Stepwise swaps in a minibinder against a Marinomonas DUF2383 domain-containing protein

The target is a DUF2383 domain-containing protein from Marinomonas.

Target sequence: MLRFYRRGKLAIDVRILQDMVSICYDGMMANFDFCRKATNTLDKQVFRRLGDVFQLYCETIWDMIEKHKSPNTTHHQAASALSGSVGDAYWQSQQMPLAQQPQRLIQVNQYVARQLEKLLQQVNTKSLMKALTKPLSQLKVQLDNAQRQRLAAQRENLTTVVS

Starting binder sequence: MPFIFRISPDTSLSTYLEFFKLMNALDQVMDKVLERPDGKATEEEKKEIKELVKKIKKVIKKMDPKSRKEMKKFLEDMLKEFEEEIKKK

Structure prediction before any mutation:
């Protein structure tokens, strides 16, 4: 009785983590993609850091999945229900003119952070919640820092006459 | 240039994560070289580029045939873009 109850809740938690991995992976790729395309040093640095942040969280979640016994092959194929929405948002940002991409990308990154928080709140296993809460807070801080850094640079550019 | 790589069921996620970590490190060294007016890599930078390319090729070999072809092309394109940017100096 208790064994089946625990197993059911852990299987649900693993599926939640798979969604989280999938959207972190998309975030990592999208931010690295813009880092490569960016024409200025600040944007390259900012979006490389954001890609690194998503990558680190993705790795952290993946380690938790492996430690908590994934039911194998279905977990290698990340679920795409929520990731369909996130993937579409990132893909659409990549279709915009290059000058508009960084602002849209930051908006999508913030949307993803909110989805990660919502997903984490659904996790039942205390050890998974404990392992993933602080790293998520660190990711959110890094997203906020990146936005502030870009806004500060935009204000400096607006107050100077530059060609 | 293509940019969203789908995860193959025949290649582990950790392999893709390692690949992108190394590609990003390579891009960073290349950007550092290109920031110089003369575009000349230091001996340390030349060594780092060679080591990163070697490590990236090793990671690519762990991938399924389809991913291997795509990631190999991605690396080749990055190296070509770097060479073209150096020539503009």

All structures described here, and all gains and losses in binding, are computational estimates rather than measurements.

The first mutant changes F to T at position 20 of the starting binder, which serves as the initial template. F20, in the first helix, rests against target M28, M29 and F32. The swap is predicted to be detrimental to binding. The mutant cannot be placed reliably on the target, suggesting that in this sequence context a small polar residue does not replace the ring's hydrophobic contact.

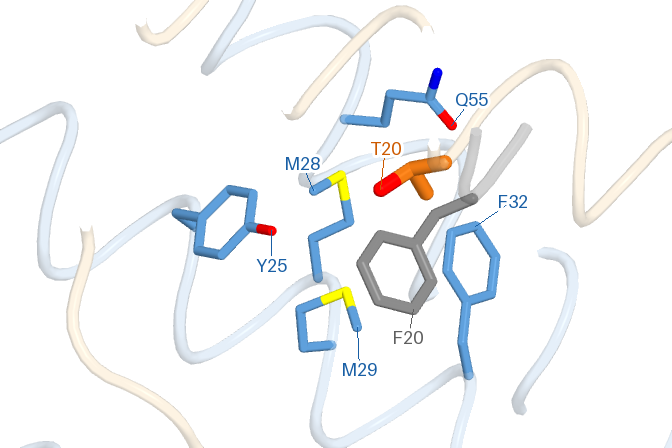
F (gray) to T (orange) at binder position 20, with target Y25, M28, M29, F32 and Q55 in blue. These views use one predicted model apiece and draw its polar contacts as dashes; the text counts only contacts that most of the models share.

The next swap is K to R at position 21, where the lysine only grazes target Q55. In the calculations, it appears to boost binding. R21 forms a salt bridge with target E59, probably because the longer, broader side chain reaches the carboxylate more easily. This mutant becomes the template.

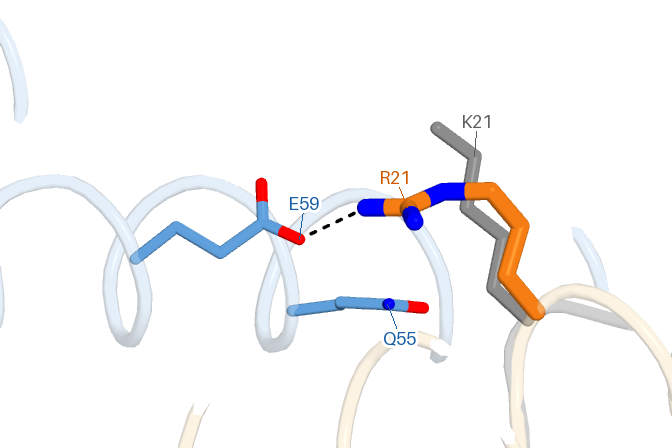
K to R at position 21, with target Q55 and E59.

One mutant pairs F to W at position 5 with D to V at position 31. F5, in the N-terminal loop, contacts target M29 and makes a backbone hydrogen bond to Y25, while binder D31 forms salt bridges with target K44 and R48. The pair strongly disfavors predicted binding. No dependable complex emerges, and the template stays. Valine cannot form salt bridges and tryptophan may crowd the loop, but their effects are not separated.

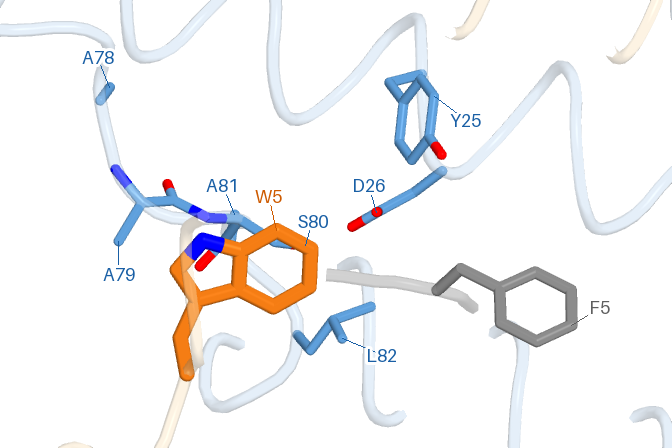
F to W at position 5, overlaid on the template's pose, near target Y25, A79 and L82.

Four swaps come together: M to P at position 1, I to L at position 7, Q to Y at position 28 and V to T at position 53. Binder M1 brushes target W91, I7 lies against target Y25, Q28 meets target R48, and V53 in the second helix has no lasting contact. Predicted affinity is higher than the template's, and all four are kept. L7 and Y28 retain those partners, P1 skims target G87, D88 and W91, and T53 stays uninvolved. Binder F3 and I4 lose contact with target W91 and M29, respectively. A tyrosine ring may offer arginine a broader surface, though no single swap can be credited.

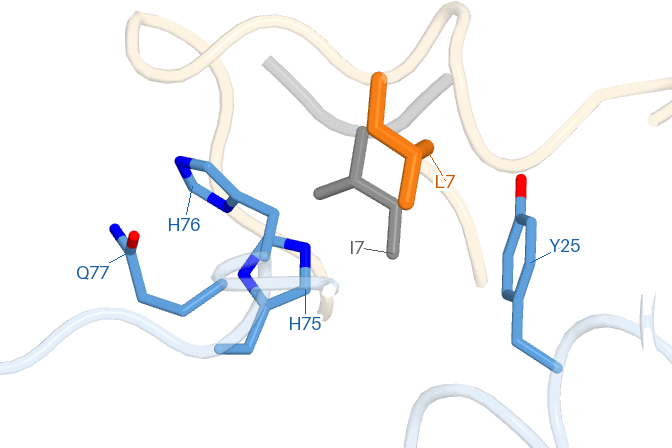
I to L at position 7, with target Y25, H75, H76 and Q77.

Next are F to M at position 3, F to T at position 20 and N to S at position 24. In the template, F3 touches target M29, F20 target M28 and M29, and N24 target F32. The combination is expected to be highly detrimental to binding and is dropped. Its placement is uncertain, perhaps because three side chains covering one hydrophobic patch shrink at once.

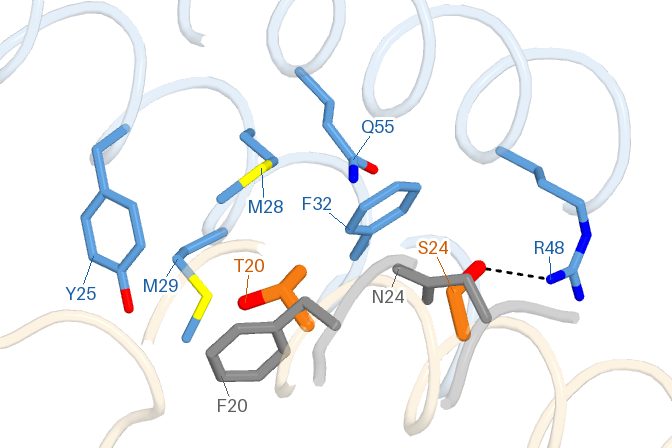
F to T at position 20 and N to S at position 24, near target M28, M29, F32 and R48.

S to R at position 12 alters a loop residue just before the first helix that lightly touches target H75. By computation, it appears to compromise binding severely and is not retained. No clear binding mode is found. The faint original contact does not explain this, although serine may help start the helix.

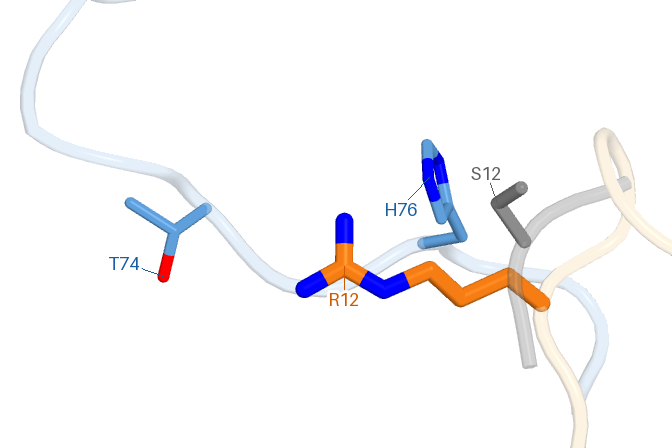
S to R at position 12, with target T74 and H76.

Another mutant carries P to S at position 2, L to I at position 7 and F to T at position 20. Binder P2 lies against target W91 and Q94, L7 against target Y25, and F20 against target M28 and M29. These swaps favor predicted binding and define the new template. The binder shifts: S2 grazes target D33, I7 keeps target Y25, and T20 meets target M28 and F32. Binder F3 gains a backbone hydrogen bond to target D33 and contact with R36. Since T20 also appeared in two rejected mutants, its value probably depends on its surroundings, perhaps on a loop freed by removing the proline.

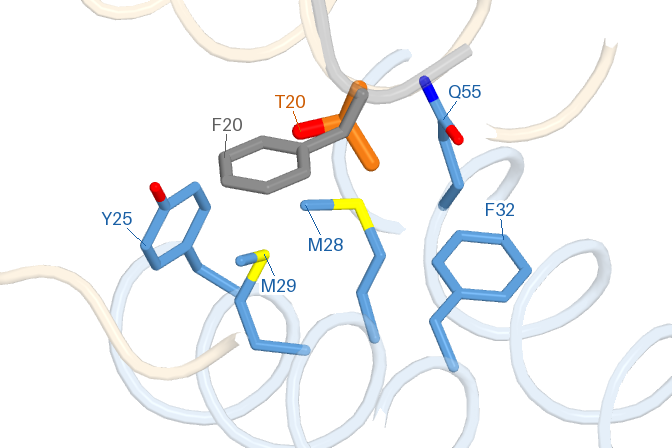
F to T at position 20, with target Y25, M28, M29, F32 and Q55.

Y to E at position 28 replaces the ring that leans on target R48. Modelled affinity is much lower than the template's, so Y28 stays. The mutant has no well-defined position on the target. Although glutamate could pair with arginine, binder D27 and D31 are already nearby, and another acid may add repulsion while giving up packing.

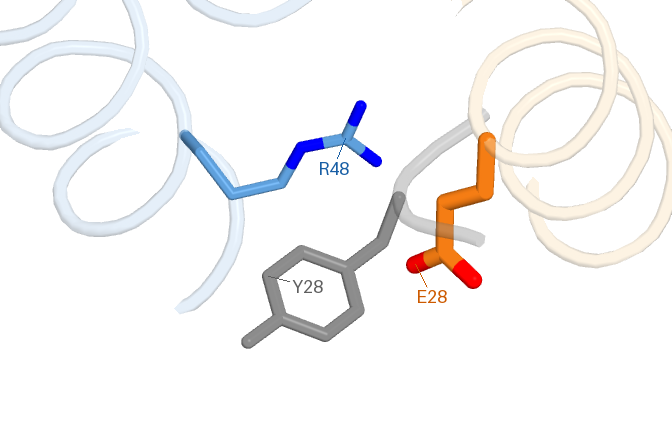
Y to E at position 28, with target R48.

L to M at position 17 changes a first-helix residue that nestles among target M28, C58 and E59 and makes a backbone hydrogen bond to Q55. The swap is predicted to be very harmful to binding and is discarded. No convincing complex forms in the model. Both residues are hydrophobic, so the site probably prefers leucine's compact, branched shape.

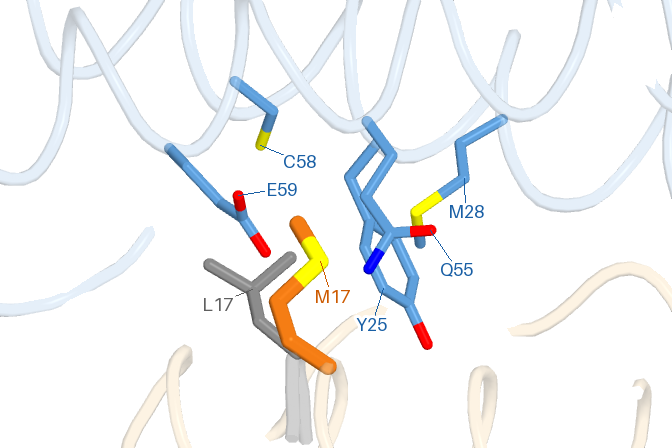
L to M at position 17, near target M28, Q55, C58 and E59.

A further mutant combines S to E at position 2, S to Y at position 14, Y to L at position 16 and D to L at position 31. The first three residues only skim target D33, W62 and Y25, respectively, whereas D31 pairs with target K44 and R48. In the calculations, the set appears to weaken binding greatly, and none is kept. The binder's placement is unresolved. Loss of the D31 salt bridges is again a plausible cause, as is repulsion between E2 and target D33.

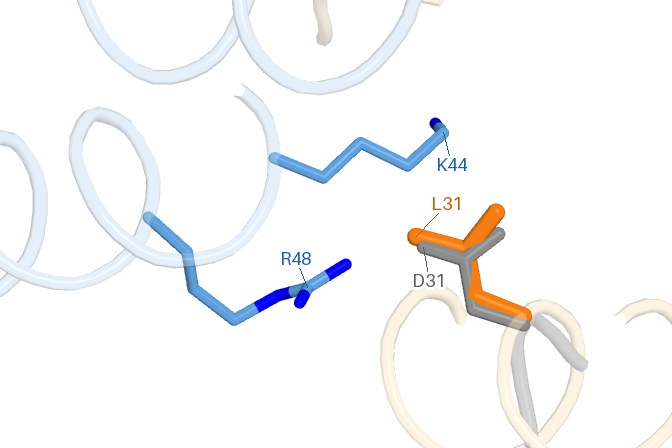
D to L at position 31, overlaid on the template's pose, with target K44 and R48.

Y to D at position 28 revisits the tyrosine lying against target R48. This swap strongly disfavors modelled binding, leaving the template unchanged. As with glutamate, no reliable arrangement results. Glutamine and tyrosine are both accommodated here, which points to negative charge as the likely difficulty.

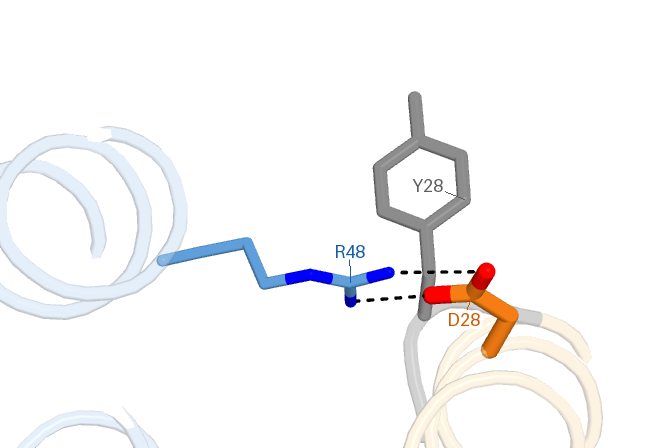
Y to D at position 28, with target R48.

The next set is F to Y at position 3, N to D at position 24, D to Y at position 31 and E to Q at position 35. Binder F3 contacts target F32, D33 and R36, N24 touches target F32, D31 pairs with target K44 and R48, and E35 brushes target T41. Computed affinity is far below the template's, and the set is rejected. With no trustworthy complex, the cause is open, but this mutant also lacks the D31 carboxylate.

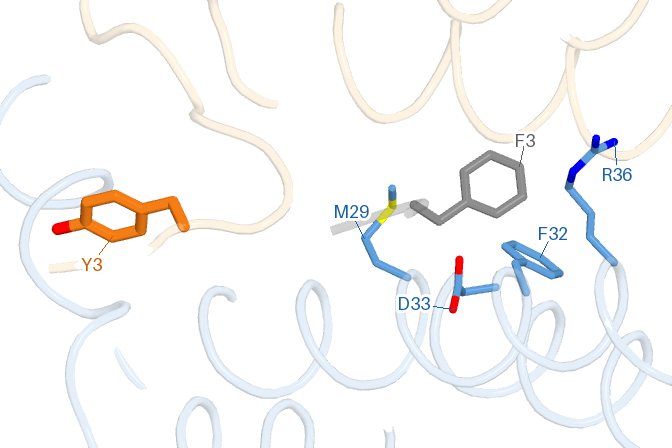
F to Y at position 3, overlaid on the template's pose, with target M29, F32, D33 and R36.

F to M at position 3 is then made alone. F3 sits against target F32, D33 and R36, with a backbone hydrogen bond to D33. The swap is predicted to be beneficial for binding and enters the template. M3 preserves all these contacts, while binder F74 in the third helix gains contact with target R36 and binder F5 loses target M29. A flexible side chain may fit this surface more easily than a rigid ring.

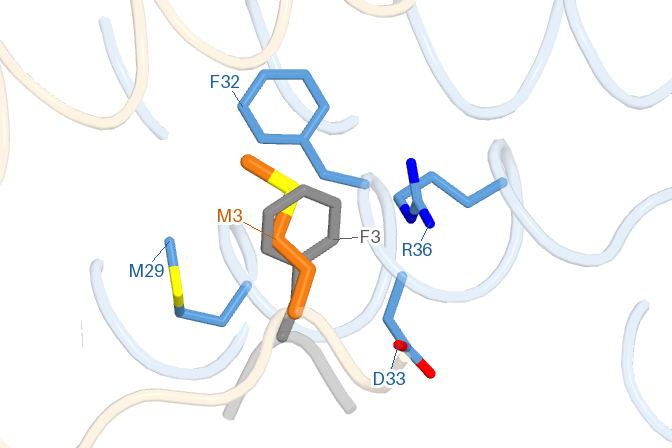
F to M at position 3, with target M29, F32, D33 and R36.

Another mutant joins I to L at position 4, Y to S at position 16, L to K at position 17 and N to F at position 24. Binder I4 touches target M29 and D33, Y16 grazes target Y25, and L17 sits among target M28, C58 and E59. Binder N24 contacts target F32 and R48 and hydrogen-bonds to D52. By prediction, the set appears to compromise binding severely and is not adopted. No credible placement is found. Lysine may bury a charge, and phenylalanine cannot reproduce asparagine's hydrogen bond, but neither is tested alone.

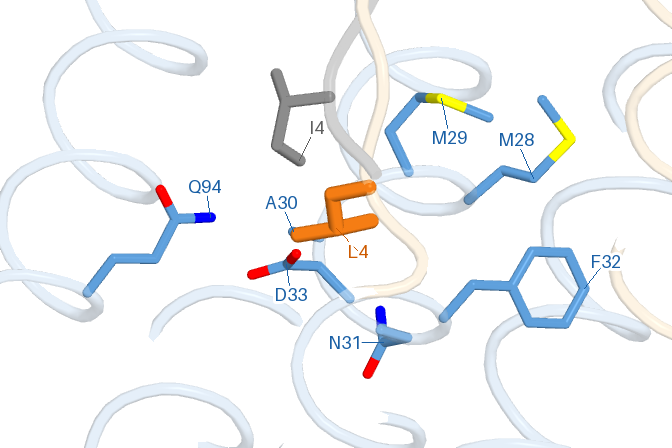
I to L at position 4, overlaid on the template's pose, near target M29, F32, D33 and Q94.

P to V at position 1 changes the binder's N-terminus, which lightly touches target D33 and R36. The swap disfavors predicted binding, so P1 remains. V1 makes the same faint contacts. Elsewhere, binder F5 gains target M29 but loses its backbone hydrogen bond to target Y25, and binder M78 replaces F74 against target R36. Proline's rigidity may help keep the loop aligned.

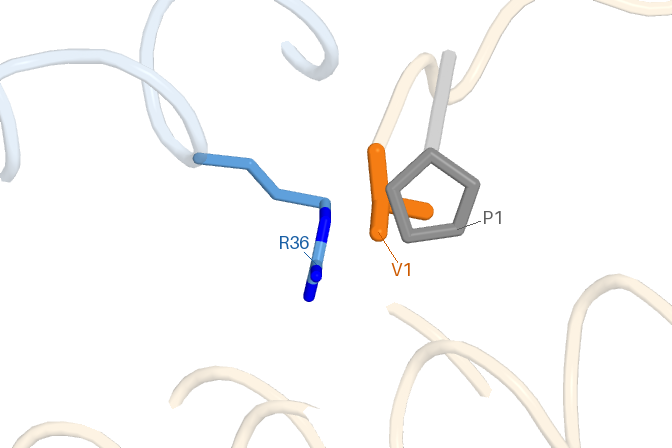
P to V at position 1, with target R36.

T to N at position 20 alters a residue now touching target M28, M29 and F32. Estimated affinity is lower than the template's, and T20 is kept. N20 retains target M28 and F32 and adds a hydrogen bond to Q55. Binder M3 loses packing against target D33 and R36, and I4 trades target D33 for Q94, while binder F5 and Y16 gain target M29 and Y25, respectively. The added contacts apparently do not offset a rearranged loop and a more polar group on a hydrophobic patch.

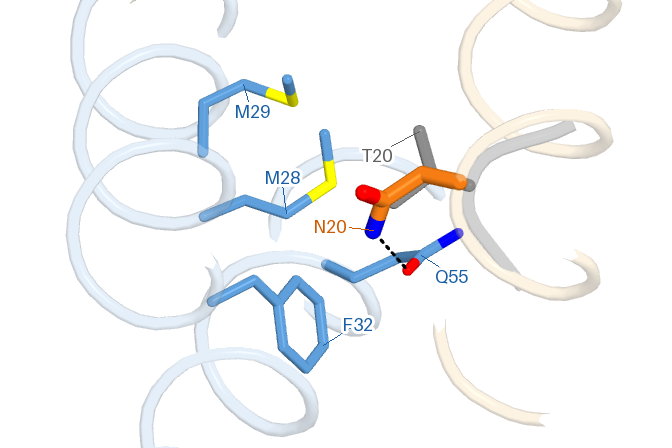
T to N at position 20, with target M28, M29, F32 and Q55.

M to A at position 23 and M to Q at position 30 change two first-helix residues without persistent target contacts. The pair is expected to be beneficial for binding and is carried forward. Neither new residue engages the target, although binder P1 now rests on target R36. The contacts do not readily explain the gain, which may reflect altered packing within the binder.

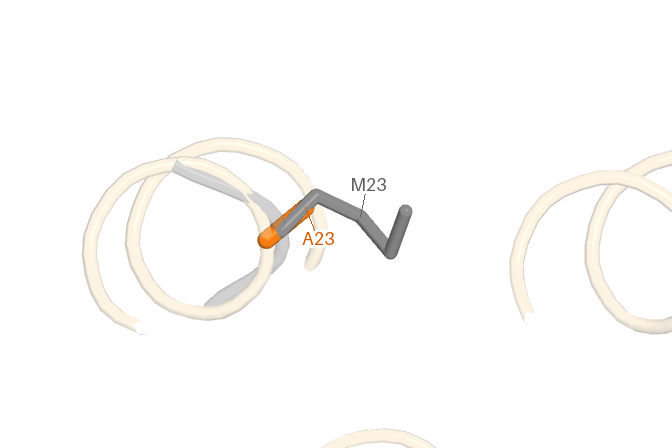
M to A at position 23, with no target residue close enough to draw.

A further mutant carries L to I at position 13, L to K at position 17, R to W at position 21 and Y to F at position 28. Binder L13 contacts target Y25 and W62, L17 sits among target M28, C58 and E59, R21 touches target Q55 and pairs with E59, and Y28 leans on target R48. In the model, the set appears to weaken binding greatly, and the template stands. No dependable complex is obtained. A charge at position 17 and loss of the R21 salt bridge are plausible contributors, though the effects cannot be separated.

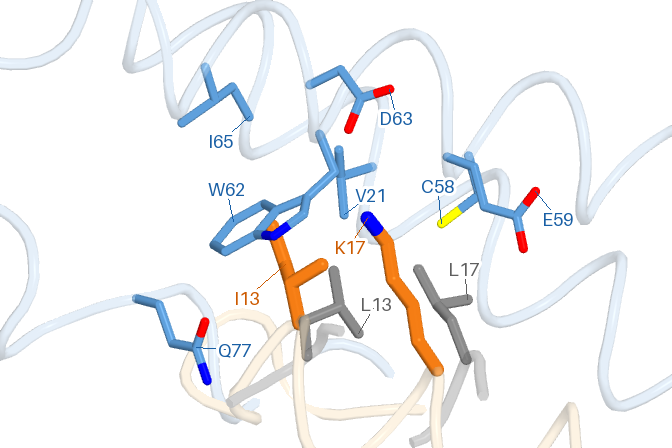
L to K at position 17 and L to I at position 13, overlaid on the template's pose, near target V21, C58, E59 and W62.

The best design overall is the template that acquired A23 and Q30, and it is predicted to bind far better than the starting binder. It also carries P1, S2, M3, T20, R21, Y28 and T53, and its interface is modelled with confidence.

Final binder sequence: PSMIFRISPDTSLSTYLEFTRLANALDYVQDKVLERPDGKATEEEKKEIKELTKKIKKVIKKMDPKSRKEMKKFLEDMLKEFEEEIKKK

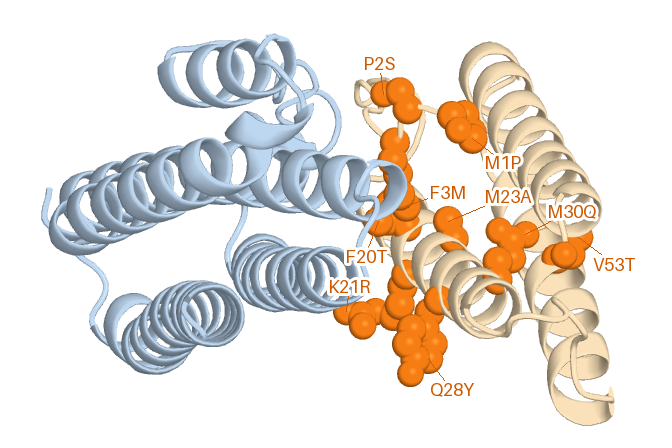
The final complex, with the target pale blue, the binder pale orange and side chains that differ from the start as orange spheres.

For this target, the predictions favor a helix that presents hydrophobic residues at one end and acids at the other. Binder L13 covers target Y25 and W62, and L17 fits against target M28 and C58. Midway along, threonine suits position 20 better than asparagine, though it succeeds in place of phenylalanine only alongside loop swaps. Arginine at position 21 reaches target E59, and asparagine at position 24 hydrogen-bonds to target R48 and D52. Binder D27 and D31 between them pair with target R36, K44 and R48, beside an uncharged residue such as tyrosine at position 28.

The predictions also favor an N-terminal loop with proline at position 1, methionine at position 3 and hydrophobic side chains at positions 4, 5 and 7, held by backbone hydrogen bonds to target Y25, D33 and R36. Binder F74 and E81 add packing and a salt bridge at target R36. The changes to avoid are an acid at position 28, arginine at position 12 and even a conservative methionine at position 17. Replacing N24 or D31 also looks unfavorable, although that evidence comes only from mutants with several swaps.